Mutating a minibinder against a Clostridium DUF1836 protein

Target, a DUF1836 domain-containing protein from Clostridium (possibly a single domain of it): MSENLTIEDLQNQVNELTDKVDKLNEIVRLLCKSKMPDPRYPYSHWLLYKGIDNKLKRKLGYVLNILEMRFRGEAVEIPEKTSFVDDDLKQALYVNQKPTFGEVCVVLKSLLGEKCPSDVDTSILLMSLLREGRHVDLSTHLLVDASKNTDYSAHNFSQFI

Starting binder, 63 residues: SEEDEDYLDAMLGSKNFKRAKKLAKENGKDKSEISEFLDEITEYQGLSYDKAYELVKKFIKEN

This is the structural model for those sequences.
């Protein structure tokens, strides 16, 4: 017969597990900063480096999917389960026009906050997608669009298009 | 889970989500299994609502 744990004992175990999880997360961040990323998987490395969890990764993947549908000229629809996408994002995302680089900078900042706050971060994400072979046509379109405007730091990446 | 429902509704579109939900119930498939399948196939390219549904339908019926 095992001894019963008190509420205090369970809380202490939760605190210890939380502390261990925090330490493991810090080790992962240090490894991401210190190791050369696998050049085959720059988008996967970007996700790890920015600390994108599965929930946020699904939202990012969905946003990229909608942008790609718009790029192809396909109609996009607001989901009936509206809690998946924030209200601010709904105003920007569900339009029947090809996306522009400037629009995507705003969308990604709204979704990712401090993980993608600038046009430079947006360009890095798009290059990472392109290099890993994901959303290639969309990413190319947006980087070309960015190169047409000297106000964006992304015009310095035109040599890669 | 509610998160899986929201994700599937968003990815498939509401019409195709209702169809997939019925098919999943008829075949004893869990929504989380379908969500994980979509995660895997959409990592490489975006899918139209109808193409996503066709792949989900195949997954449900073959498993």
């Amino acid at each position: 017969m095992s001894e019963n744990l008190t509420i205090e004992d369970l809380q202490n175990q939760v605190n210890e597990l939380t502390d261990k999880v925090d330490k493991l997360n810090e080790i992962v961040r240090l490894l991401c900063k210190s190791k050369m990323p696998d050049p085959r998987y720059p988008y996967s490395h970007w996700l790890l480096y920015k600390g994108i969890d599965n929930k946020l990764k699904r939202k990012l993947g969905y946003v990229l999917n909608i942008l790609e549908m718009r790029f192809r000229g396909e109609a996009v629809e607001i989901p009936e389960k509206t809690s998946f996408v924030d209200d601010d994002l709904k105003q920007a995302l569900y339009v029947n026009q090809k996306p522009t680089f400037g629009e995507v900078c705003v969308v990604l900042k709204s979704l990712l906050g401090e993980k993608c706050p600038s046009d430079v971060d947006t360009s890095i994400l798009l290059m990472s997608l392109l290099r890993e072979g994901r959303h290639v046509d969309l990413s190319t379109h947006l980087l070309v669009d960015a190169s047409k405007n000297t106000d964006y730091s992304a015009h310095n990446f035109s040599q890669f298009i | 889970s509610e998160e899986d429902e929201d994700y599937l509704d968003a990815m498939l579109g509401s019409k195709n989500f209702k169809r997939a939900k019925k098919l999943a119930k008829e075949n004893g498939k869990d929504k989380s299994e379908i969500s994980e399948f979509l995660d895997e196939i959409t990592e490489y390219q975006g899918l139209s609502y109808d193409k996503a549904y066709e792949l989900v339908k195949k997954f449900i019926k073959e498993n």

The site was a helical face of the target carrying Lys55, Arg58, Tyr62, Asn65, Glu68 and Met69, together with the stretch from Glu77 to Phe84 and the loop around Arg134. The binder met it mainly with its acidic first helix and with the loop between its third and fourth helices. All the structures here were models, and every effect on binding was calculated, not measured. Each trial was made on the parent sequence, meaning the best design up to that point.

1. E3Q, D6M and S48R were tried together. Binder Glu3 had formed a salt bridge with target Lys55, Asp6 had rested on target Lys81 and hydrogen-bonded to Ser83, and Ser48 had grazed target Arg72 and Glu74. Computed against the parent sequence, the set was strongly negative for binding and was dropped. The variant could not be placed reliably on the target. Removing acids near target lysines may have hurt, but so may the bulk of arginine at 48.

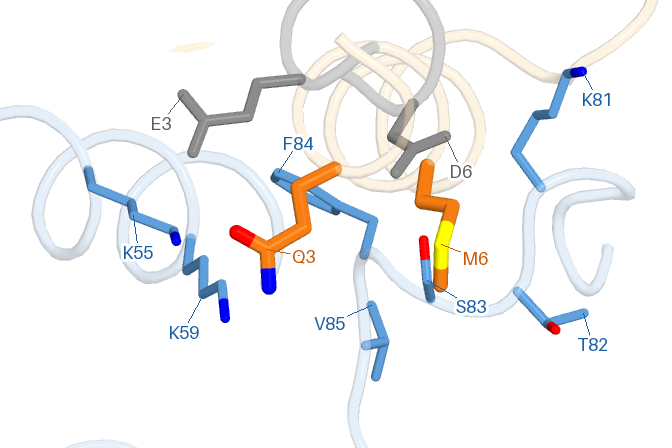
D6M and E3Q laid onto the parent's pose near target Lys55, Lys81 and Ser83, with old side chains gray, new ones orange and target residues blue. In every panel, a dashed line is a polar contact in that particular model; only those that persist from model to model count as bonds in the text.

2. Next came S14G, E36D and Y49Q. Binder Ser14 had contacted target Glu77 and Glu80, Glu36 had brushed target Arg58, and Tyr49 had lain against target Met69 and Glu77, hydrogen-bonding to the latter's backbone. The combination was predicted to reduce affinity and was not kept. Asp36 gained a salt bridge to Arg58, but Gly14 held no lasting contact, Gln49 only skimmed target Pro79, and the first helix lost contacts with Glu80 and Lys81. Losing the aromatic ring was a plausible cause, as was putting flexible glycine in a helix.

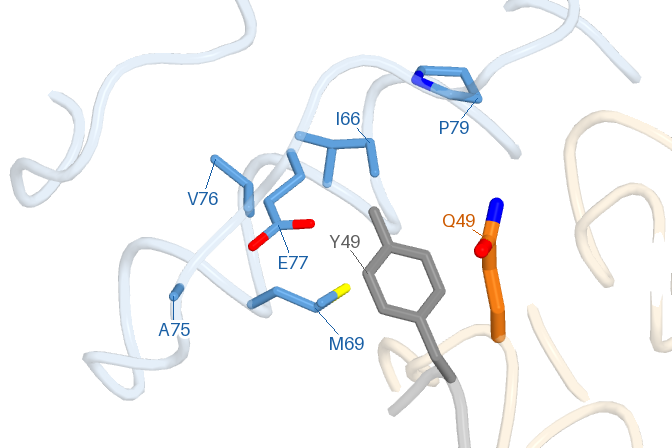
Y49Q beside target Met69, Val76, Glu77 and Pro79.

3. Q45L changed a binder loop residue that had made only glancing contact with target Glu68 and His135. The predicted binding outlook was much poorer, and the parent sequence stood. No dependable binding mode emerged. The glutamine's sparse contacts did not explain so large an effect, though the loop may need a polar residue here.

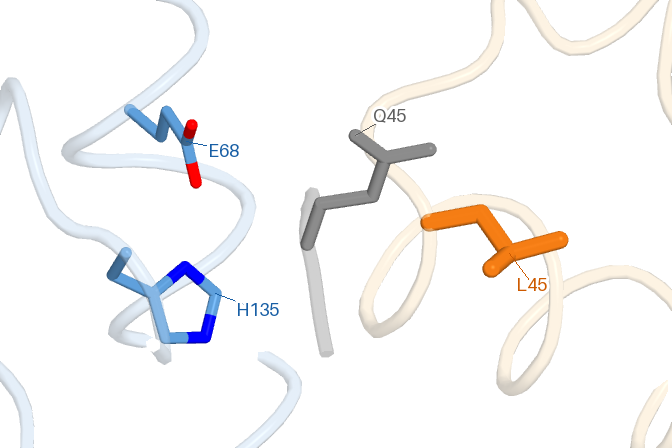
Q45L laid onto the parent's pose near target Glu68 and His135.

4. E43D shortened a binder side chain that had formed salt bridges with target Lys57 and Arg134, while its backbone hydrogen-bonded to Arg134. With this mutation the binder was predicted to hold the target more tightly, and it became the parent sequence. Asp43 preserved those interactions and also nestled against Arg134. Binder Tyr44 gained packing on Arg134 too, and Glu3 on target Lys55. The shorter side chain probably let the loop sit closer.

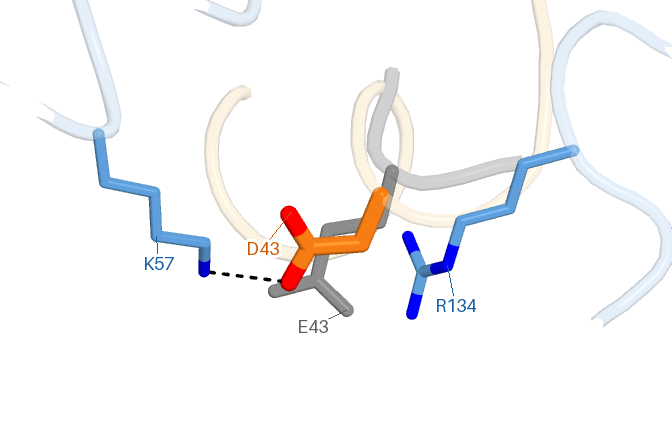
E43D with target Lys57 and Arg134.

5. E5P, A10V and Q45M were combined. Binder Glu5 had paired with target Lys81, Ala10 had sat among target Tyr62, Pro79 and Phe84, and Gln45 had lightly touched target Asn65 and His135. The computed effect on binding was sharply negative, and the variant was discarded. Pro5 made no persistent contact, Val10 kept alanine's partners, and Met45 stayed peripheral. Binder Glu3 and Asp4 lost their salt bridges to target Lys55 and Arg58. Proline and β-branched valine both suit helices poorly, so the first helix may have been disturbed, though no mutation could be singled out.

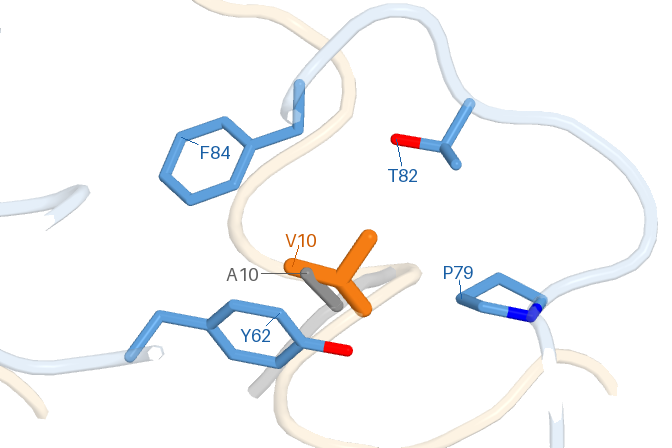
A10V among target Tyr62, Pro79 and Phe84.

6. M11F replaced a binder methionine that had lain against target Tyr62 and Asn65. The prediction marked it as greatly affinity-reducing, so methionine stayed. The model found no convincing placement for the variant. A flexible methionine can mould itself to a helix surface, whereas a rigid ring probably could not fit this space.

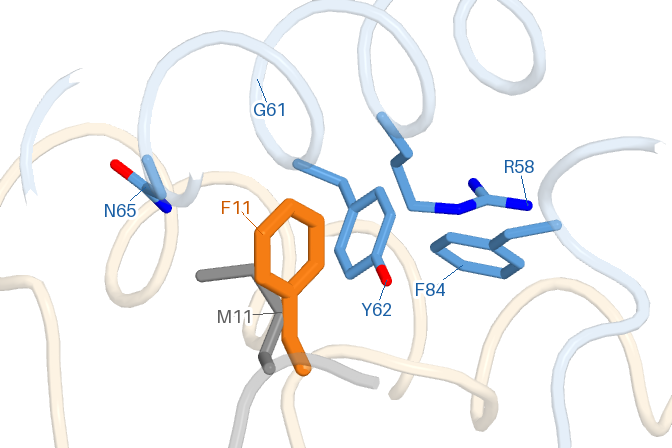
M11F near target Arg58, Gly61, Tyr62 and Asn65.

7. M11R, D39R and D43E followed. Binder Met11 had contacted target Tyr62 and Asn65, Asp39 had formed a salt bridge with target Arg58, and Asp43 had engaged target Lys57 and Arg134. The modelled outlook for binding was far worse, and none was retained. Arg11 reached Asn65 but not Tyr62, Arg39 put positive charge beside Arg58, and Glu43 lacked the salt bridge and packing with Arg134. Contacts from the first helix to target Lys55 and Phe84 also went. Charge repulsion was a natural suspect, but each mutation had given something up.

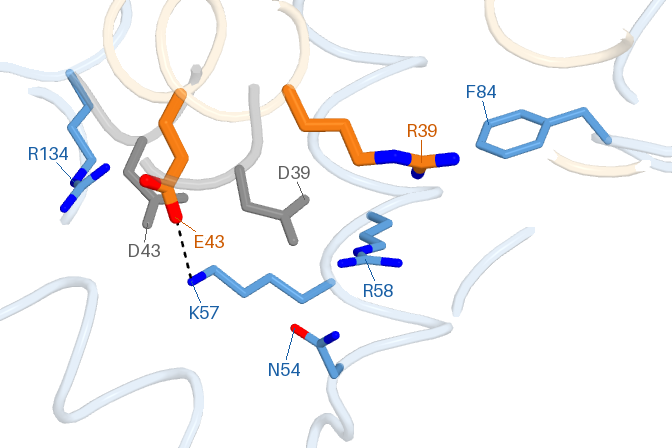
D43E and D39R near target Lys57, Arg58 and Arg134.

8. L47I altered a binder residue that, in the current parent, had only grazed target Asn65, Met69 and Arg72. The resulting binder was expected to bind more tightly, and the mutation was carried forward. The backbone of Ile47 hydrogen-bonded to Asn65, as Leu47 had in the starting design, although binder Asp43 lost its packing against target Arg134. Since the new contact came from the main chain, β-branching may have helped by steadying the loop.

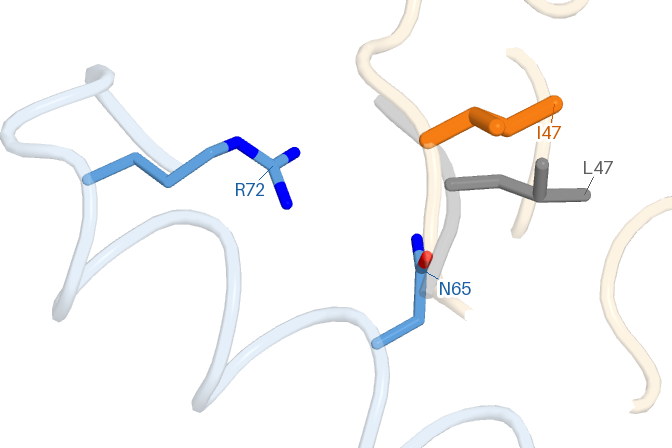
L47I beside target Asn65 and Arg72.

9. D6E, D43A and G46A were introduced together. Binder Asp6 had by now rested on target Phe84, Asp43 had bridged to target Lys57 and Arg134, and the Gly46 backbone had hydrogen-bonded to target Glu68. Against the parent sequence the computed result was positive for binding, and all three were adopted. The longer Glu6 reached target Lys81 and Ser83 as well as Phe84. Ala46 tucked against target Asn65 and Glu68, its backbone bonding to Glu68 and Arg72. Ala43 gave up the salt bridges but kept the backbone bond to Arg134, while binder Ser14 lost its bond to target Glu77. The credit could not be divided, but charge at 43 was evidently dispensable in this setting.

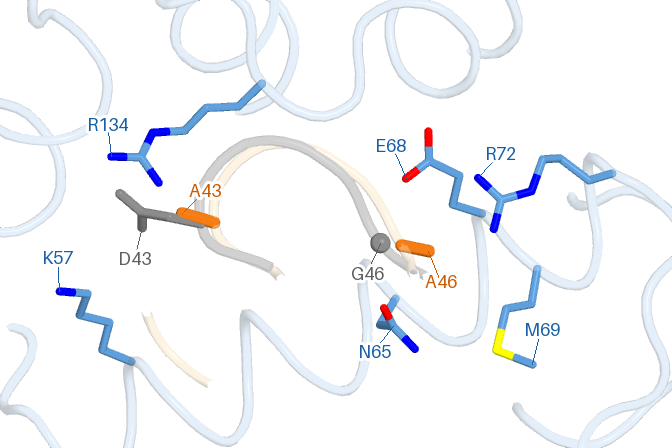
G46A and D43A with target Lys57, Asn65, Glu68, Arg72 and Arg134.

10. E3W replaced the binder glutamate that had leaned on target Lys55 and formed a salt bridge with it. The mutation was predicted to be affinity-neutral, and the parent sequence was unchanged. Trp3 spread across target Lys55, Lys59 and Phe84. The broader nonpolar contact apparently made up for the lost ion pair, and no more.

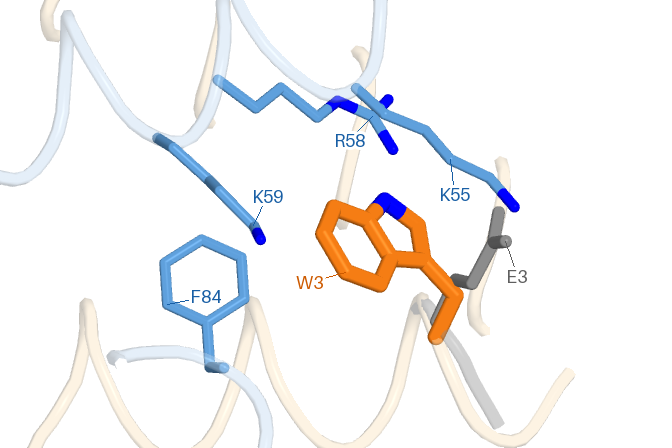
E3W near target Lys55, Lys59 and Phe84.

11. A46K lengthened the binder residue that had fitted against target Asn65 and Glu68, with backbone bonds to Glu68 and Arg72. The predicted outlook for binding was strongly negative, and alanine remained. Lys46 lay along Arg72 and found a salt bridge with target Asp137, but its backbone bonds disappeared, as did those from binder Ala43 and Tyr44 to target Arg134 and His135. Glycine and alanine had both fitted here, so the long side chain probably pushed the loop off its seat.

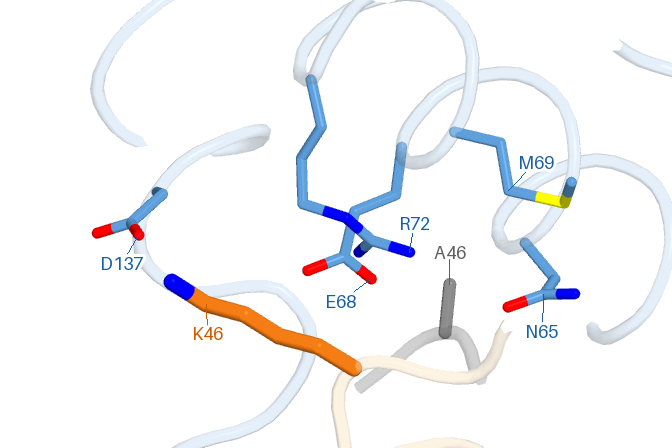
A46K with target Asn65, Glu68, Arg72 and Asp137.

12. E5W, E6M and Y44H came next. Binder Glu5 had paired with target Lys81, Glu6 had contacted target Lys81, Ser83 and Phe84, and Tyr44 had covered target Gly133 and Arg134 while bonding backbone to backbone with His135. With these mutations the binder was modelled as binding more loosely, so they were set aside. Trp5 had no stable partner, Met6 touched only target Thr82, and His44 kept just the backbone bond. Binder Ala10 also lost target Pro79. Stripping the acids from around Lys81 likely contributed, though the smaller ring at 44 may have too.

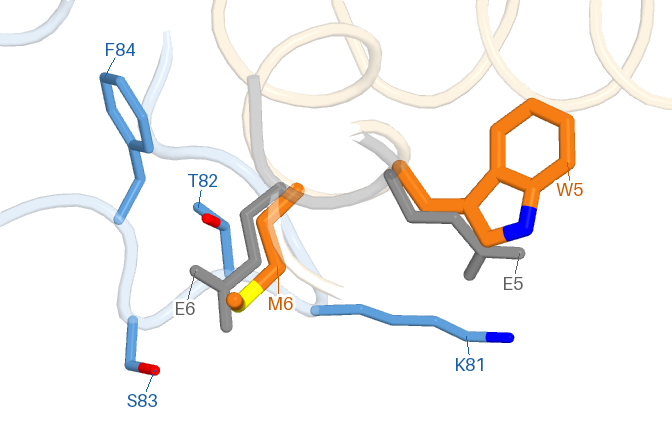
E6M and E5W near target Lys81, Thr82, Ser83 and Phe84.

13. F17W enlarged a residue in the binder's second helix that had scarcely reached target Lys81. Computed binding was essentially flat, and the mutation was not taken up. Trp17 made no sustained target contact. Binder Glu5 lost its salt bridge to Lys81 and Asp9 came near the like-charged target Glu80, with little net effect. Position 17 seemed to lie outside the working interface.

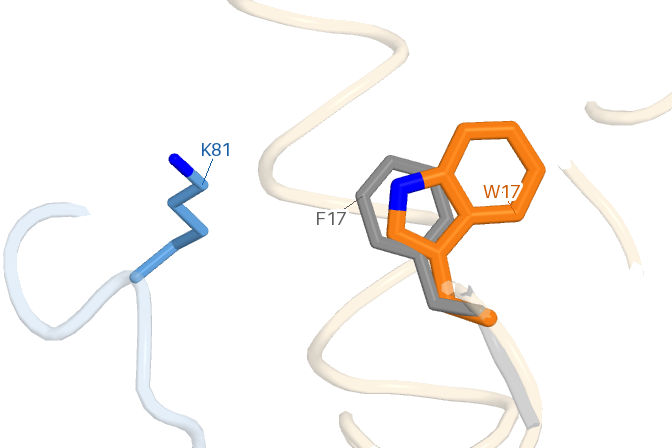
F17W near target Lys81.

14. E36D, now alone, shortened the binder glutamate that had brushed target Arg58. The prediction classed it as affinity-neutral, and Glu36 was retained. Asp36 again formed a salt bridge with Arg58. That arginine already paired with binder Asp4 and Asp39, so another acid probably had little to add. This also suggested that the loss in trial 2 had come from its other mutations, although the parent had since changed.

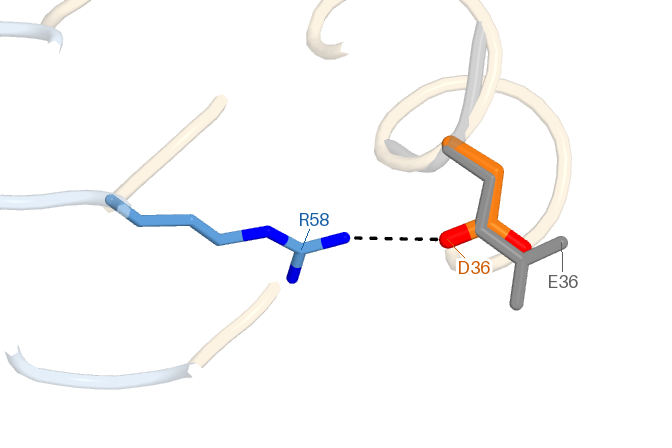
E36D beside target Arg58.

15. Y44R replaced the binder ring that had covered target Gly133 and Arg134, at a position whose backbone bonded to His135. The modelled binding outlook was about the same, so tyrosine stayed. Arg44 kept the bond to His135 and exchanged the packing for hydrogen bonds to the backbone of target Glu132 and Gly133. The two ways of holding this target loop appeared roughly equivalent.

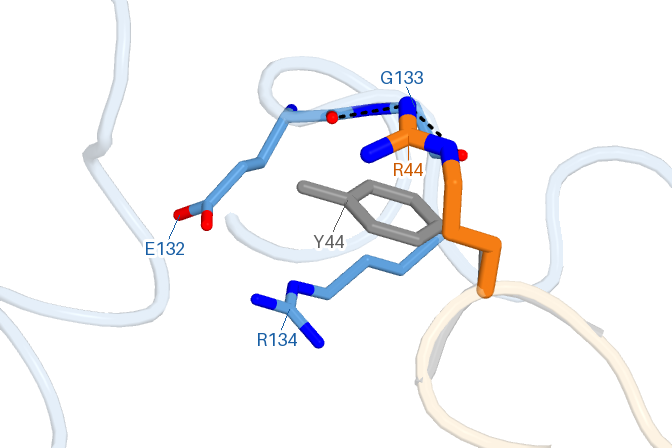
Y44R with target Glu132, Gly133 and Arg134.

16. D9E, Y44F and Q45V were tested as a group. Binder Asp9 had rested on target Lys81 and hydrogen-bonded to the backbone of Glu80 and Lys81, Tyr44 had held target Gly133 through His135, and Gln45 had skimmed target Asn65, Glu68, Arg72 and His135. The variant was predicted to bind far more loosely and was rejected. It had no trustworthy position on the target. Every nonpolar replacement at 45 had now accompanied a large drop, though only leucine had been tried alone. The extra length of Glu9 could also have spoiled aspartate's hydrogen bonds.

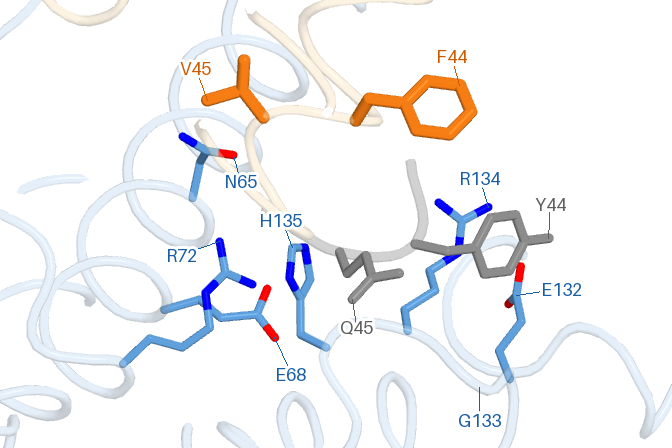
Y44F and Q45V laid onto the parent's pose near target Glu68, Arg72, Arg134 and His135.

17. S48I changed a binder serine that had made slight contact with target Met69 and Glu74. Relative to the parent sequence, the calculation was heavily negative for binding, and serine was kept. No reliable complex was obtained, and the old contacts offered little explanation. Serine just before a helix often caps it, so isoleucine here, like arginine in trial 1, may have unsettled the start of the binder's fourth helix.

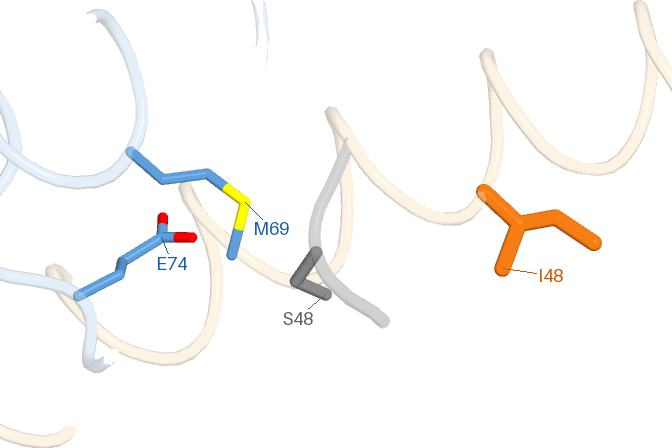
S48I laid onto the parent's pose near target Met69 and Glu74.

The best design overall came from trial 9 and differed from the start by D6E, E43A, G46A and L47I. Its predicted binding was far better than the starting binder's, and its interface was modelled with confidence.

Final binder: SEEDEEYLDAMLGSKNFKRAKKLAKENGKDKSEISEFLDEITAYQAISYDKAYELVKKFIKEN

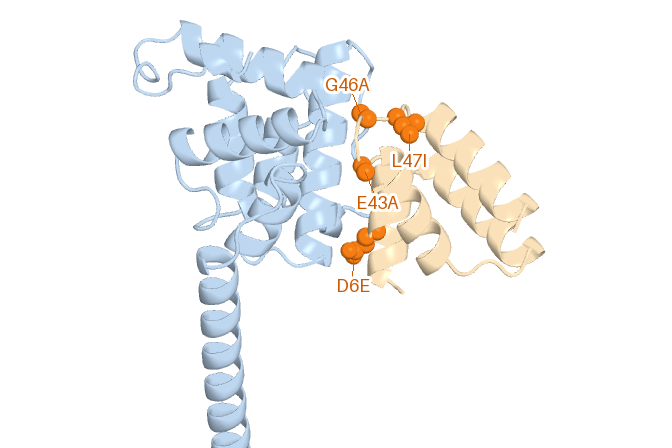
The whole final complex, with the target pale blue, the binder pale orange and the side chains that differ from the start as orange spheres.

The predictions favored a binder that met the target's basic residues with acids: Glu5 and Glu6 near target Lys81, Asp4 and Asp39 on target Arg58, and Asp9 bonding to the neighbouring backbone of Glu80 and Lys81. Between these sat a nonpolar patch, with binder Tyr7, small Ala10 and flexible Met11 covering target Tyr62, Pro79 and Phe84, while Tyr49 lay over target Met69 and Val76. Many of these residues were changed only in groups or not at all, so their individual worth remained uncertain.

In the binder's loop, the models favored side chains that let the backbone reach target Asn65, Glu68, Arg72, Arg134 and His135. That meant short residues at 43 and 46, isoleucine at 47, and the original polar Gln45 and Ser48, which mattered despite their slight contacts. Position 44 accepted tyrosine or arginine, and position 3 glutamate or tryptophan. The predictions argued against phenylalanine at 11, lysine at 46, nonpolar replacements at 45 or 48 and, less directly, positive charge facing target Arg58. An added salt bridge brought no predicted gain where the partner was already engaged, and did not make up for losing the loop's backbone hydrogen bonds.